The target is a DUF3908 family protein from Priestia megaterium, and the sequence used here may be a single domain of it. Its site is made mostly of loops, with some helical surface, and mixes acidic, polar and aromatic side chains.

Target sequence: MAYTFGEFKEEVKNRNFFGRQKYVSIVEDIQKLYDESTIKFFYPKNLTNDKEKELYIFFQDGYLLIQVDGQPQNKYQHYYCKPVSKTLVTSEYGVEELKVEFNNSQTLIFNDLADSNSEWRAEYTDYIKELYKII

The binder is an antibody Fv, numbered sequentially along each chain. All structures and binding outcomes here come from computation, not measurement.

Starting design: VH: EVQLVESGAEVVKPGASVKMSCKASGYTSSLHFMHWIKQTPGQGLEWIGAIGPFRGTASYTQKFKVKATLTSDKSSSTAYMQLSSLTSEDSAVYFCARPALTDHGALDYWGQGTSVTVSS VL: DIVMTQSPASLTVSLGQRATISCRASKSIYAKENNYLHWYQQRPGQPPKLLIYLASKLESGVPARFNGSGSGTDFTLNIHPVEEEDAATYYCQHTLHLPTTFGSGTKLEIK

Structure prediction before any mutation:
């Protein structure tokens, strides 16, 4: 039940997020700079909490990181890389944390609670399971 | 200023159903779940469930999975709870509540409560 | 599911003294540097009001005489000095995940 980029785009269009205007420009930039059909996965870190927002978009050739709250600007970084290892830590409540190491020395960590909140944790467990499958 | 306004008191007969509402105002509600809590004298607070804002995914305590149905209407910022097959054990005050924009899930905002009385 | 066991069920404390309320979780509710334990105060005829979140952090507008402590499975709410307006029922709650659960409550009376 992952939150797809298409679903995120529709919610932004319908003004369903706090700070909607900043997300509108991000969706428009992605549409201008990328072919949406090449998006393999979308992971919105911290969308549901008060931490700095980090949007991850995975492609065949690596991933795009978007840092949303950079004043006065958003920062877009595309990393060209391949995964070399992935580690999944689970519990009786499902998936809790995914660590991915890449051939460019980047390491990404996805945690169901830290990246969201207690309400959204189960949704983020599903995000992490799906991401594990496609990386 | 955040407000949660619940629908008015209900007096209903055993076997009937009741549907109550909780309207949210004064904030963007698209990222927060709405929670429902039952309170009866002597039993304290019982968490019934919560409904998510995007997919309308509902989570329930096992005790309430058959008794309660949570729904929502994004366009009116209103959450609903329907209680079915009412008995005297369902007579209680029912609160809606939700957290602030934080990562801890504590319930910062509460409605005033909807009193349900089931009598023959 | 995580069961929250709260004690005592009721407590009578003299004005100006210390009230101590315990809450125990059936499993650890510590994760990612936080204890997901919260305390609520409910006066008669009112909805609950958040007092303390993440075990020890005071909600805005809550007097410093309220103090939360503990970690993992064992938590304590202390009220010192107790004032007349503190007569209420107090509940703990965990929010590590859904379903979330409340303790059974502690009624505080002032004499």
């Amino acid at each position: 039940m992952a939150y797809t980029f298409g679903e995120f785009k529709e919610e932004v269009k319908n003004r369903n997020f706090f700070g909607r205007q900043k997300y509108v420009s991000i969706v428009e930039d992605i549409q201008k700079l990328y072919d949406e059909s090449t998006i393999k996965f979308f992971y919105p870190k911290n969308l549901t909490n008060d931490k700095e927002k980090e949007l991850y978009i995975f492609f065949q050739d690596g991933y795009l990181l978007i840092q949303v709250d950079g004043q006065p600007q958003n920062k877009y970084q595309h990393y060209y890389c391949k995964p070399v290892s992935k580690t999944l830590v689970t519990s009786e409540y499902g998936v809790e944390e995914l660590k991915v190491e890449f051939n460019n020395s980047q390491t990404l960590i996805f945690n169901d609670l830290a990246d969201s909140n207690s309400e959204w944790r189960a949704e983020y467990t599903d995000y992490i399971k799906e991401l594990y499958k496609i990386i | 200023e955040v407000q949660l306004v619940e629908s008015g008191a209900e007096v209903v007969k055993p076997g009937a159903s009741v549907k109550m509402s909780c309207k949210a105002s004064g904030y963007t509600s698209s990222l927060h779940f709405m929670h429902w809590i039952k309170q009866t004298p002597g039993q304290g607070l019982e968490w019934i469930g919560a409904i998510g804002p995007f997919r309308g995914t509902a989570s329930y305590t096992q005790k309430f999975k058959v008794k309660a149905t949570l729904t929502s209407d994004k366009s009116s910022s209103t959450a609903y709870m329907q209680l079915s097959s009412l008995t005297s054990e369902d007579s209680a005050v029912y609160f809606c509540a939700r957290p602030a924009l934080t990562d801890h899930g504590a319930l910062d905002y509460w409605g005033q409560g909807t009193s349900v009385t089931v009598s023959s | 599911d995580i069961v929250m066991t709260q004690s005592p069920a009721s407590l009578t404390v003299s004005l100006g003294q210390r009230a101590t309320i315990s809450c125990r979780a059936s499993k650890s509710i510590y994760a990612k540097e936080n204890n997901y334990l919260h305390w609520y105060q409910q006066r008669p005829g009112q909805p609950p009001k958040l007092l303390i979140y993440l075990a020890s952090k005071l909600e805005s507008g809550v007097p410093a005489r309220f103090n939360g402590s503990g970690s993992g499975t064992d938590f304590t709410l202390n009220i010192h000095p107790v004032e007349e307006e503190d007569a209420a029922t107090y509940y703990c709650q965990h929010t590590l995940h859904l379903p979330t659960t409340f303790g059974s409550g502690t009624k505080l009376e002032i004499k």

The first mutant changes heavy-chain Arg55 to Phe. This CDR-H2 arginine forms a salt bridge with target Glu7 and a hydrogen bond to the backbone of target Ala2. The mutant ranks far worse than the starting design and is dropped. It cannot be placed reliably on the target, probably because a phenyl ring offers neither the charge nor the hydrogen-bond donors this acidic patch favors.

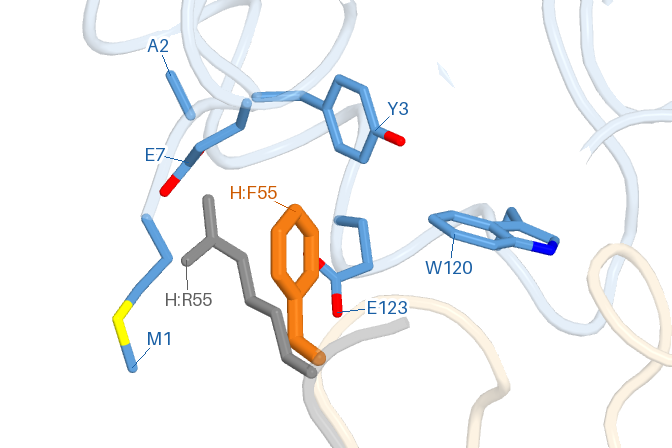
Heavy-chain Arg55 to Phe, laid onto the earlier pose near target Ala2 and Glu7, with the old side chain gray, the new one orange and target residues blue. Throughout, dashed lines are the polar contacts of just the one model drawn; only those that persist from model to model count as bonds in the text.

Next come heavy-chain Leu31 to Tyr and light-chain His97 to Leu. The CDR-H1 leucine rests against target Phe17 and Leu47 and hydrogen-bonds through its backbone to target Trp120; the CDR-L3 histidine lies against target Tyr93. Computed binding goes up, making this the best design so far. The tyrosine keeps the backbone bond, contacts target Thr48 and Trp120 and hydrogen-bonds to target Asp50, while the new leucine stays on Tyr93. Either the added polar reach or the greasier contact could be responsible.

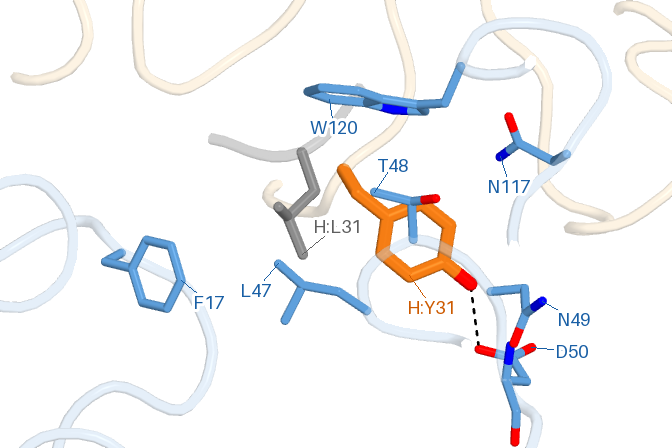
Heavy-chain Leu31 to Tyr among target Phe17, Leu47, Thr48, Asp50 and Trp120.

On that background, a mutant combines heavy-chain Asp103 to Asn with light-chain Lys32 to Asn and Glu33 to Asp. Asp103, in CDR-H3, grazes target Asn49, Ser116 and Asn117. In CDR-L1, Lys32 pairs with target Glu97 and contacts target Asn111 and Ala114, whereas Glu33 has no lasting partner. The ranking is essentially unchanged, and none is kept. Of the new residues only light-chain Asn32 holds a contact, with Ala114, so the lysine's salt bridge appears dispensable.

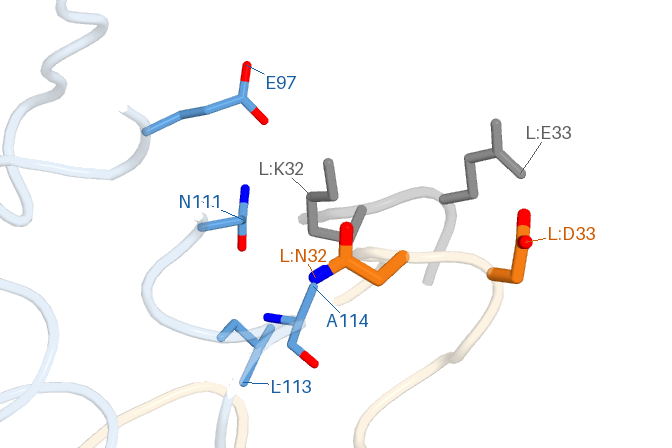
Light-chain Lys32 to Asn and Glu33 to Asp beside target Glu97, Asn111 and Ala114.

Heavy-chain Phe54 to Trp is then paired with heavy-chain Gly105 to Ser. The phenylalanine, in CDR-H2, sits against target Glu11, Phe17 and Trp120, and the CDR-H3 glycine just brushes target Ser118. Computed binding holds level, so the pair is set aside. The tryptophan also reaches target Tyr3 and Leu47, and the serine meets target Glu119. A larger ring seems to fit, but more contact brings no evident gain.

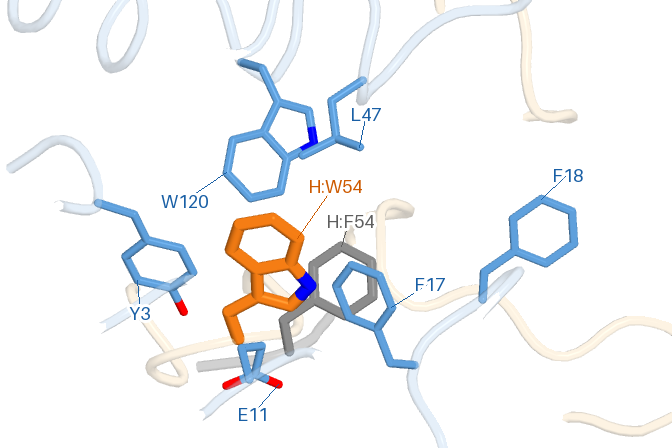
Heavy-chain Phe54 to Trp among target Tyr3, Glu11, Phe17, Leu47 and Trp120.

Heavy-chain Ser30 to Thr alters a CDR-H1 residue with no stable target contact in the best design so far. The mutant ranks about the same and is not adopted. The threonine only skims target Asn16, which suggests its extra methyl group has little to work with.

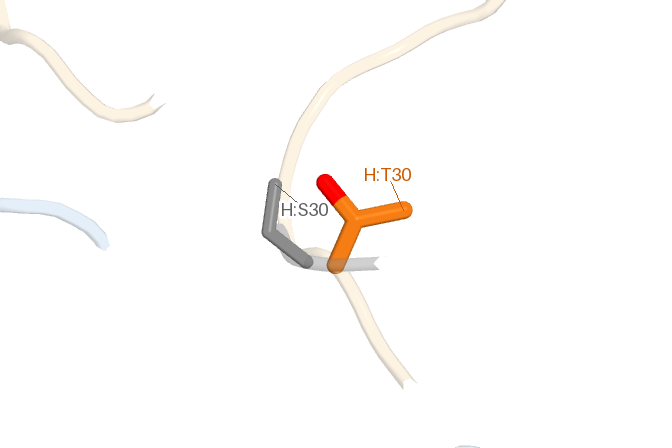
Heavy-chain Ser30 to Thr, with no target residue near enough to draw.

Another mutant takes heavy-chain Phe33 to Leu and Phe54 to Thr. Phe33, in CDR-H1, contacts target Glu119 and Trp120 and bonds to Glu119 through its backbone; Phe54 lies against target Glu11, Phe17 and Trp120. The change is predicted to impair binding severely and is discarded. No dependable pose emerges. Stripping both rings from around Trp120 plausibly dismantles a hydrophobic core, though their separate contributions are unknown.

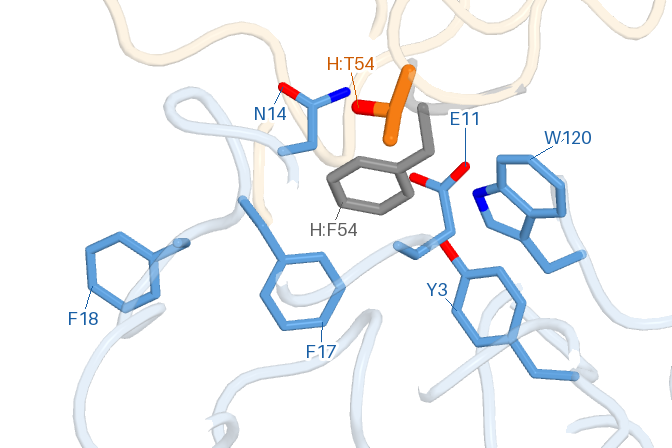
Heavy-chain Phe54 to Thr near target Tyr3, Glu11, Phe17 and Trp120.

Heavy-chain Ser30 to Thr and Asp103 to Asn now join light-chain Lys32 to Asn. As before, the serine is unengaged, the aspartate is marginal, and the lysine meets target Glu97, Asn111 and Ala114. The modelled interface is no better or worse, and the best design so far stands. The threonine grazes target Phe18, heavy-chain Asn103 finds no regular partner, and light-chain Asn32 retains Ala114. Again, giving up these charges seems to cost little.

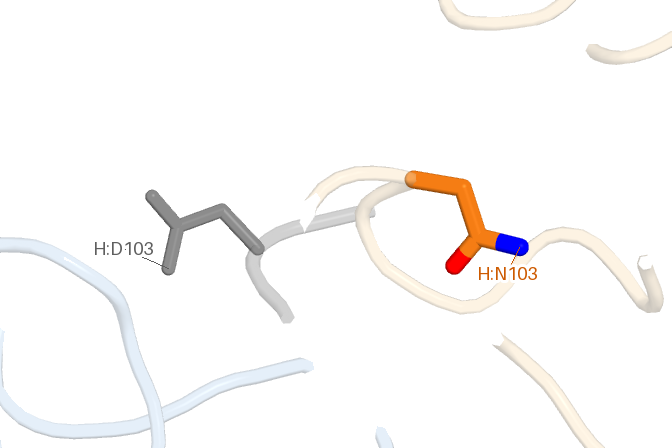
Heavy-chain Asp103 to Asn, with the old binder laid onto the new pose and no target residue near enough to draw.

The same two substitutions, heavy-chain Asp103 to Asn and light-chain Lys32 to Asn, are next combined with heavy-chain Pro53 to Phe. That CDR-H2 proline touches target Trp120. This mutant is predicted to bind better, and all three carry forward. Heavy-chain Asn103 now contacts target Asn49, and light-chain Asn32 hydrogen-bonds to target Asn111. Heavy-chain Phe53 has no persistent target contact, yet it sets this mutant apart from the earlier ones carrying both asparagines. It may act indirectly by reshaping its loop, but it is not tested alone.

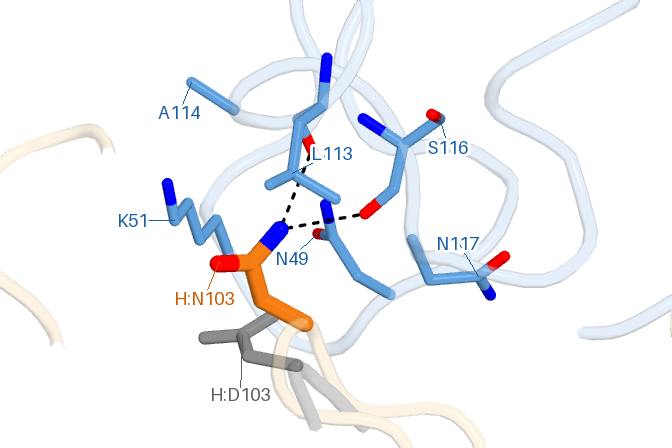
Heavy-chain Asp103 to Asn near target Asn49, Lys51, Leu113 and Ser116.

Light-chain Ala31 to Ser changes a CDR-L1 residue at the fringe of target Leu113. The modelled interface improves, and the serine is kept. It touches Leu113 just as lightly, so local contacts do not explain the gain. Elsewhere, heavy-chain Arg55 picks up hydrogen bonds to the backbone of target Met1 and Ala2.

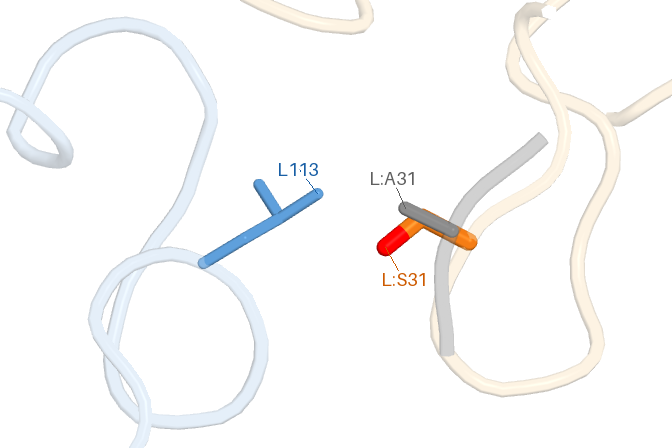
Light-chain Ala31 to Ser beside target Leu113.

The following mutant alters CDR-H3 with heavy-chain Pro99 to Phe, Leu101 to His and Gly105 to Arg. The proline rests on target Glu119, the leucine shares a backbone hydrogen bond with target Asp50, and the glycine skims target Ser118. Computed binding goes down sharply, and the set is rejected. The phenylalanine still meets Glu119 and the arginine reaches target Asn117, but the histidine loses the Asp50 bond, and some CDR-H1 contacts vanish. The added bulk may distort the loop and shift the binder.

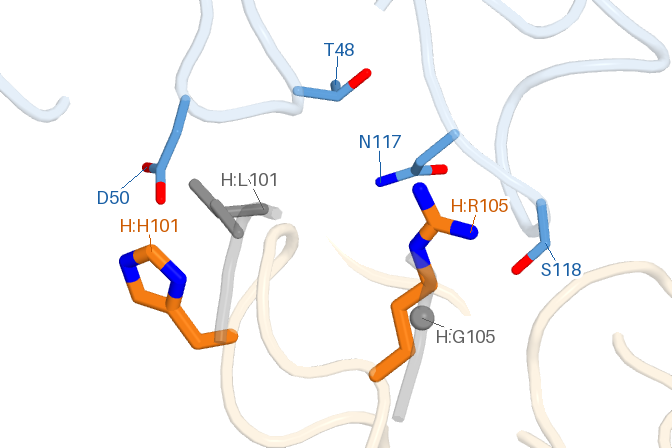
Heavy-chain Leu101 to His and Gly105 to Arg near target Asp50, Asn117 and Ser118.

Heavy-chain Tyr31 to Leu, a reversion, comes with light-chain Tyr36 to Phe. Tyr31 by now hydrogen-bonds to target Tyr3 and contacts target Phe17, Leu47, Thr48 and Trp120; Tyr36, in CDR-L1, lies on target Leu113. The mutant ranks worse and is not kept. Both replacements preserve most of the packing, but the Tyr3 contact goes, as do the hydrogen bonds from heavy-chain Asn103 to the backbone of target Leu113 and Ser116. Either missing hydroxyl might matter, perhaps by supporting nearby polar contacts.

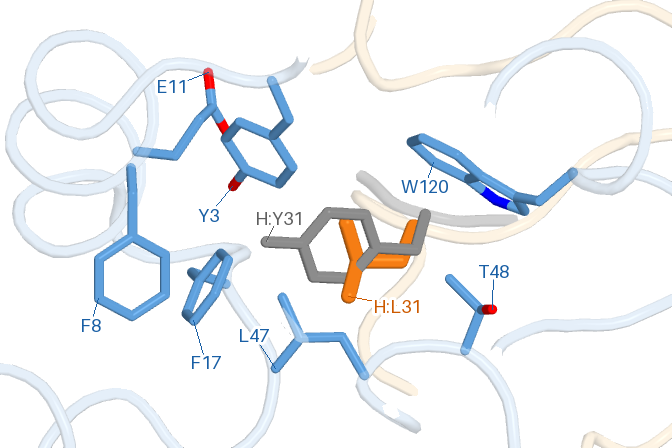
Heavy-chain Tyr31 to Leu among target Tyr3, Phe17, Leu47, Thr48 and Trp120.

Heavy-chain Tyr31 to Leu is tried again, with heavy-chain Thr28 to Pro and Gly105 to Ser. The tyrosine starts from the same contacts, while the CDR-H1 threonine and the glycine only brush target Asn16 and Ser118, respectively. The combination is predicted to improve binding and becomes the best design so far. The proline settles against target Phe18, the leucine holds target Phe17, Leu47 and its backbone bond to Trp120, and the serine hydrogen-bonds to target Ser118 and Glu119. Tyrosine is evidently not essential here. The serine's bonds may help, although its earlier appearance brought no gain, so its value could depend on context.

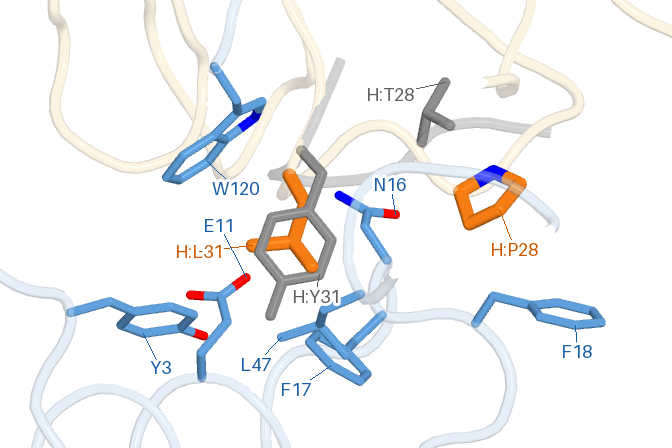
Heavy-chain Tyr31 to Leu and Thr28 to Pro near target Asn16, Phe17, Phe18 and Leu47.

A further mutant makes heavy-chain Pro28 to Thr, Asn103 to Pro and Ser105 to Gly. Pro28 lies on target Phe18, Asn103 contacts target Lys51 and bonds to the backbone of target Leu113 and Ser116, and Ser105 bonds to target Ser118 and Glu119. It is predicted to bind much worse and is discarded. The threonine still reaches Phe18 and the new proline contacts target Asn49 and Lys51, but the hydrogen bonds from both CDR-H3 positions disappear. That loss is a likely cause, since neither proline nor glycine has a polar side chain.

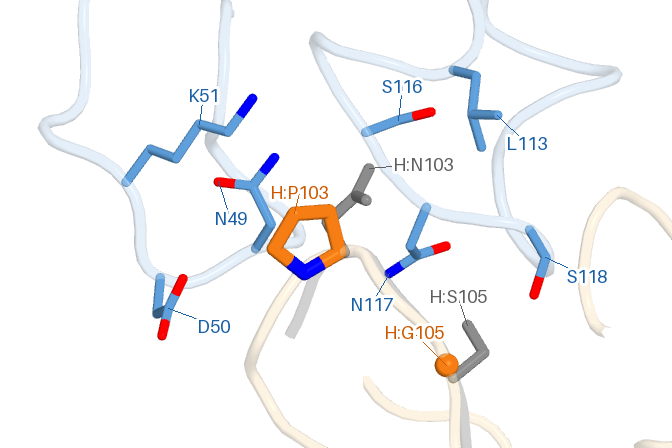
Heavy-chain Asn103 to Pro and Ser105 to Gly near target Lys51, Leu113, Ser116 and Ser118.

Heavy-chain Ser30 to Gln is combined with light-chain Leu98 to Gln. The serine now hydrogen-bonds to target Glu11 and the backbone of target Asn16, and the CDR-L3 leucine presses on target Glu119. The modelled interface deteriorates, so neither is retained. Heavy-chain Gln30 keeps Glu11 but trades Asn16 for target Asn14 and Phe17. Light-chain Gln98 scarcely meets the target, and light-chain Thr95 loses its backbone bond to target Ser118. A loosened CDR-L3 may be to blame, though the two substitutions are not separated.

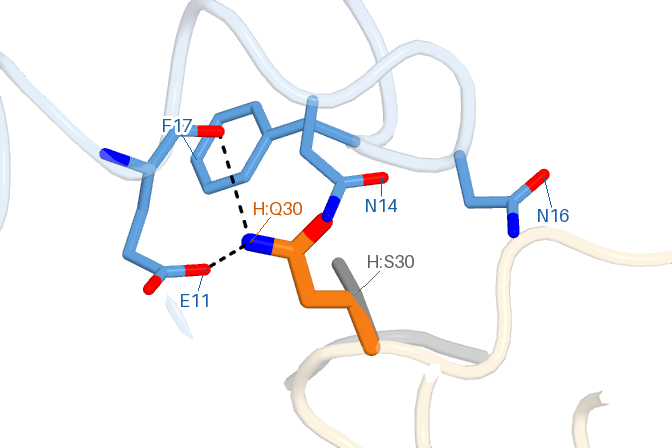
Heavy-chain Ser30 to Gln near target Glu11, Asn14, Asn16 and Phe17.

The best design overall ranks far better than the start and has a confidently predicted interface. It carries heavy-chain Thr28 to Pro, Pro53 to Phe, Asp103 to Asn and Gly105 to Ser, plus light-chain Ala31 to Ser, Lys32 to Asn and His97 to Leu.

Final design: VH: EVQLVESGAEVVKPGASVKMSCKASGYPSSLHFMHWIKQTPGQGLEWIGAIGFFRGTASYTQKFKVKATLTSDKSSSTAYMQLSSLTSEDSAVYFCARPALTNHSALDYWGQGTSVTVSS VL: DIVMTQSPASLTVSLGQRATISCRASKSIYSNENNYLHWYQQRPGQPPKLLIYLASKLESGVPARFNGSGSGTDFTLNIHPVEEEDAATYYCQHTLLLPTTFGSGTKLEIK

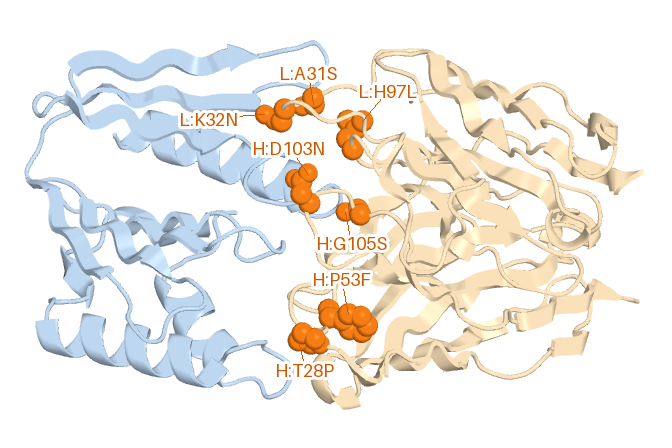
The whole final complex, with the target pale blue, the binder pale orange and side chains that differ from the start as orange spheres.

The predictions favor a hydrophobic center around target Trp120, Phe17 and Leu47, supplied by aromatic rings at heavy-chain 33 and 54 and leucine or tyrosine at heavy-chain 31. They also favor positive charge facing the target's acidic helices: heavy-chain Arg55 pairs with target Glu7 and Glu123, and heavy-chain Lys74 with target Glu11.

Along the target loop from Leu113 to Glu119, the preferred design offers compact hydrogen-bonding side chains, heavy-chain His35, Asn103 and Ser105, alongside packing from light-chain Tyr36 and Leu98. At the edges, heavy-chain Ser30 bonds to target Glu11 and Asn16, heavy-chain Pro28 covers target Phe18, and light-chain Leu97 covers target Tyr93.

The clearest thing to avoid is exchanging heavy-chain Arg55 for an uncharged ring. On the evidence of combined substitutions, the predictions also disfavor removing both central phenylalanines, crowding CDR-H3 with large residues, and stripping that loop of its hydrogen-bonding side chains.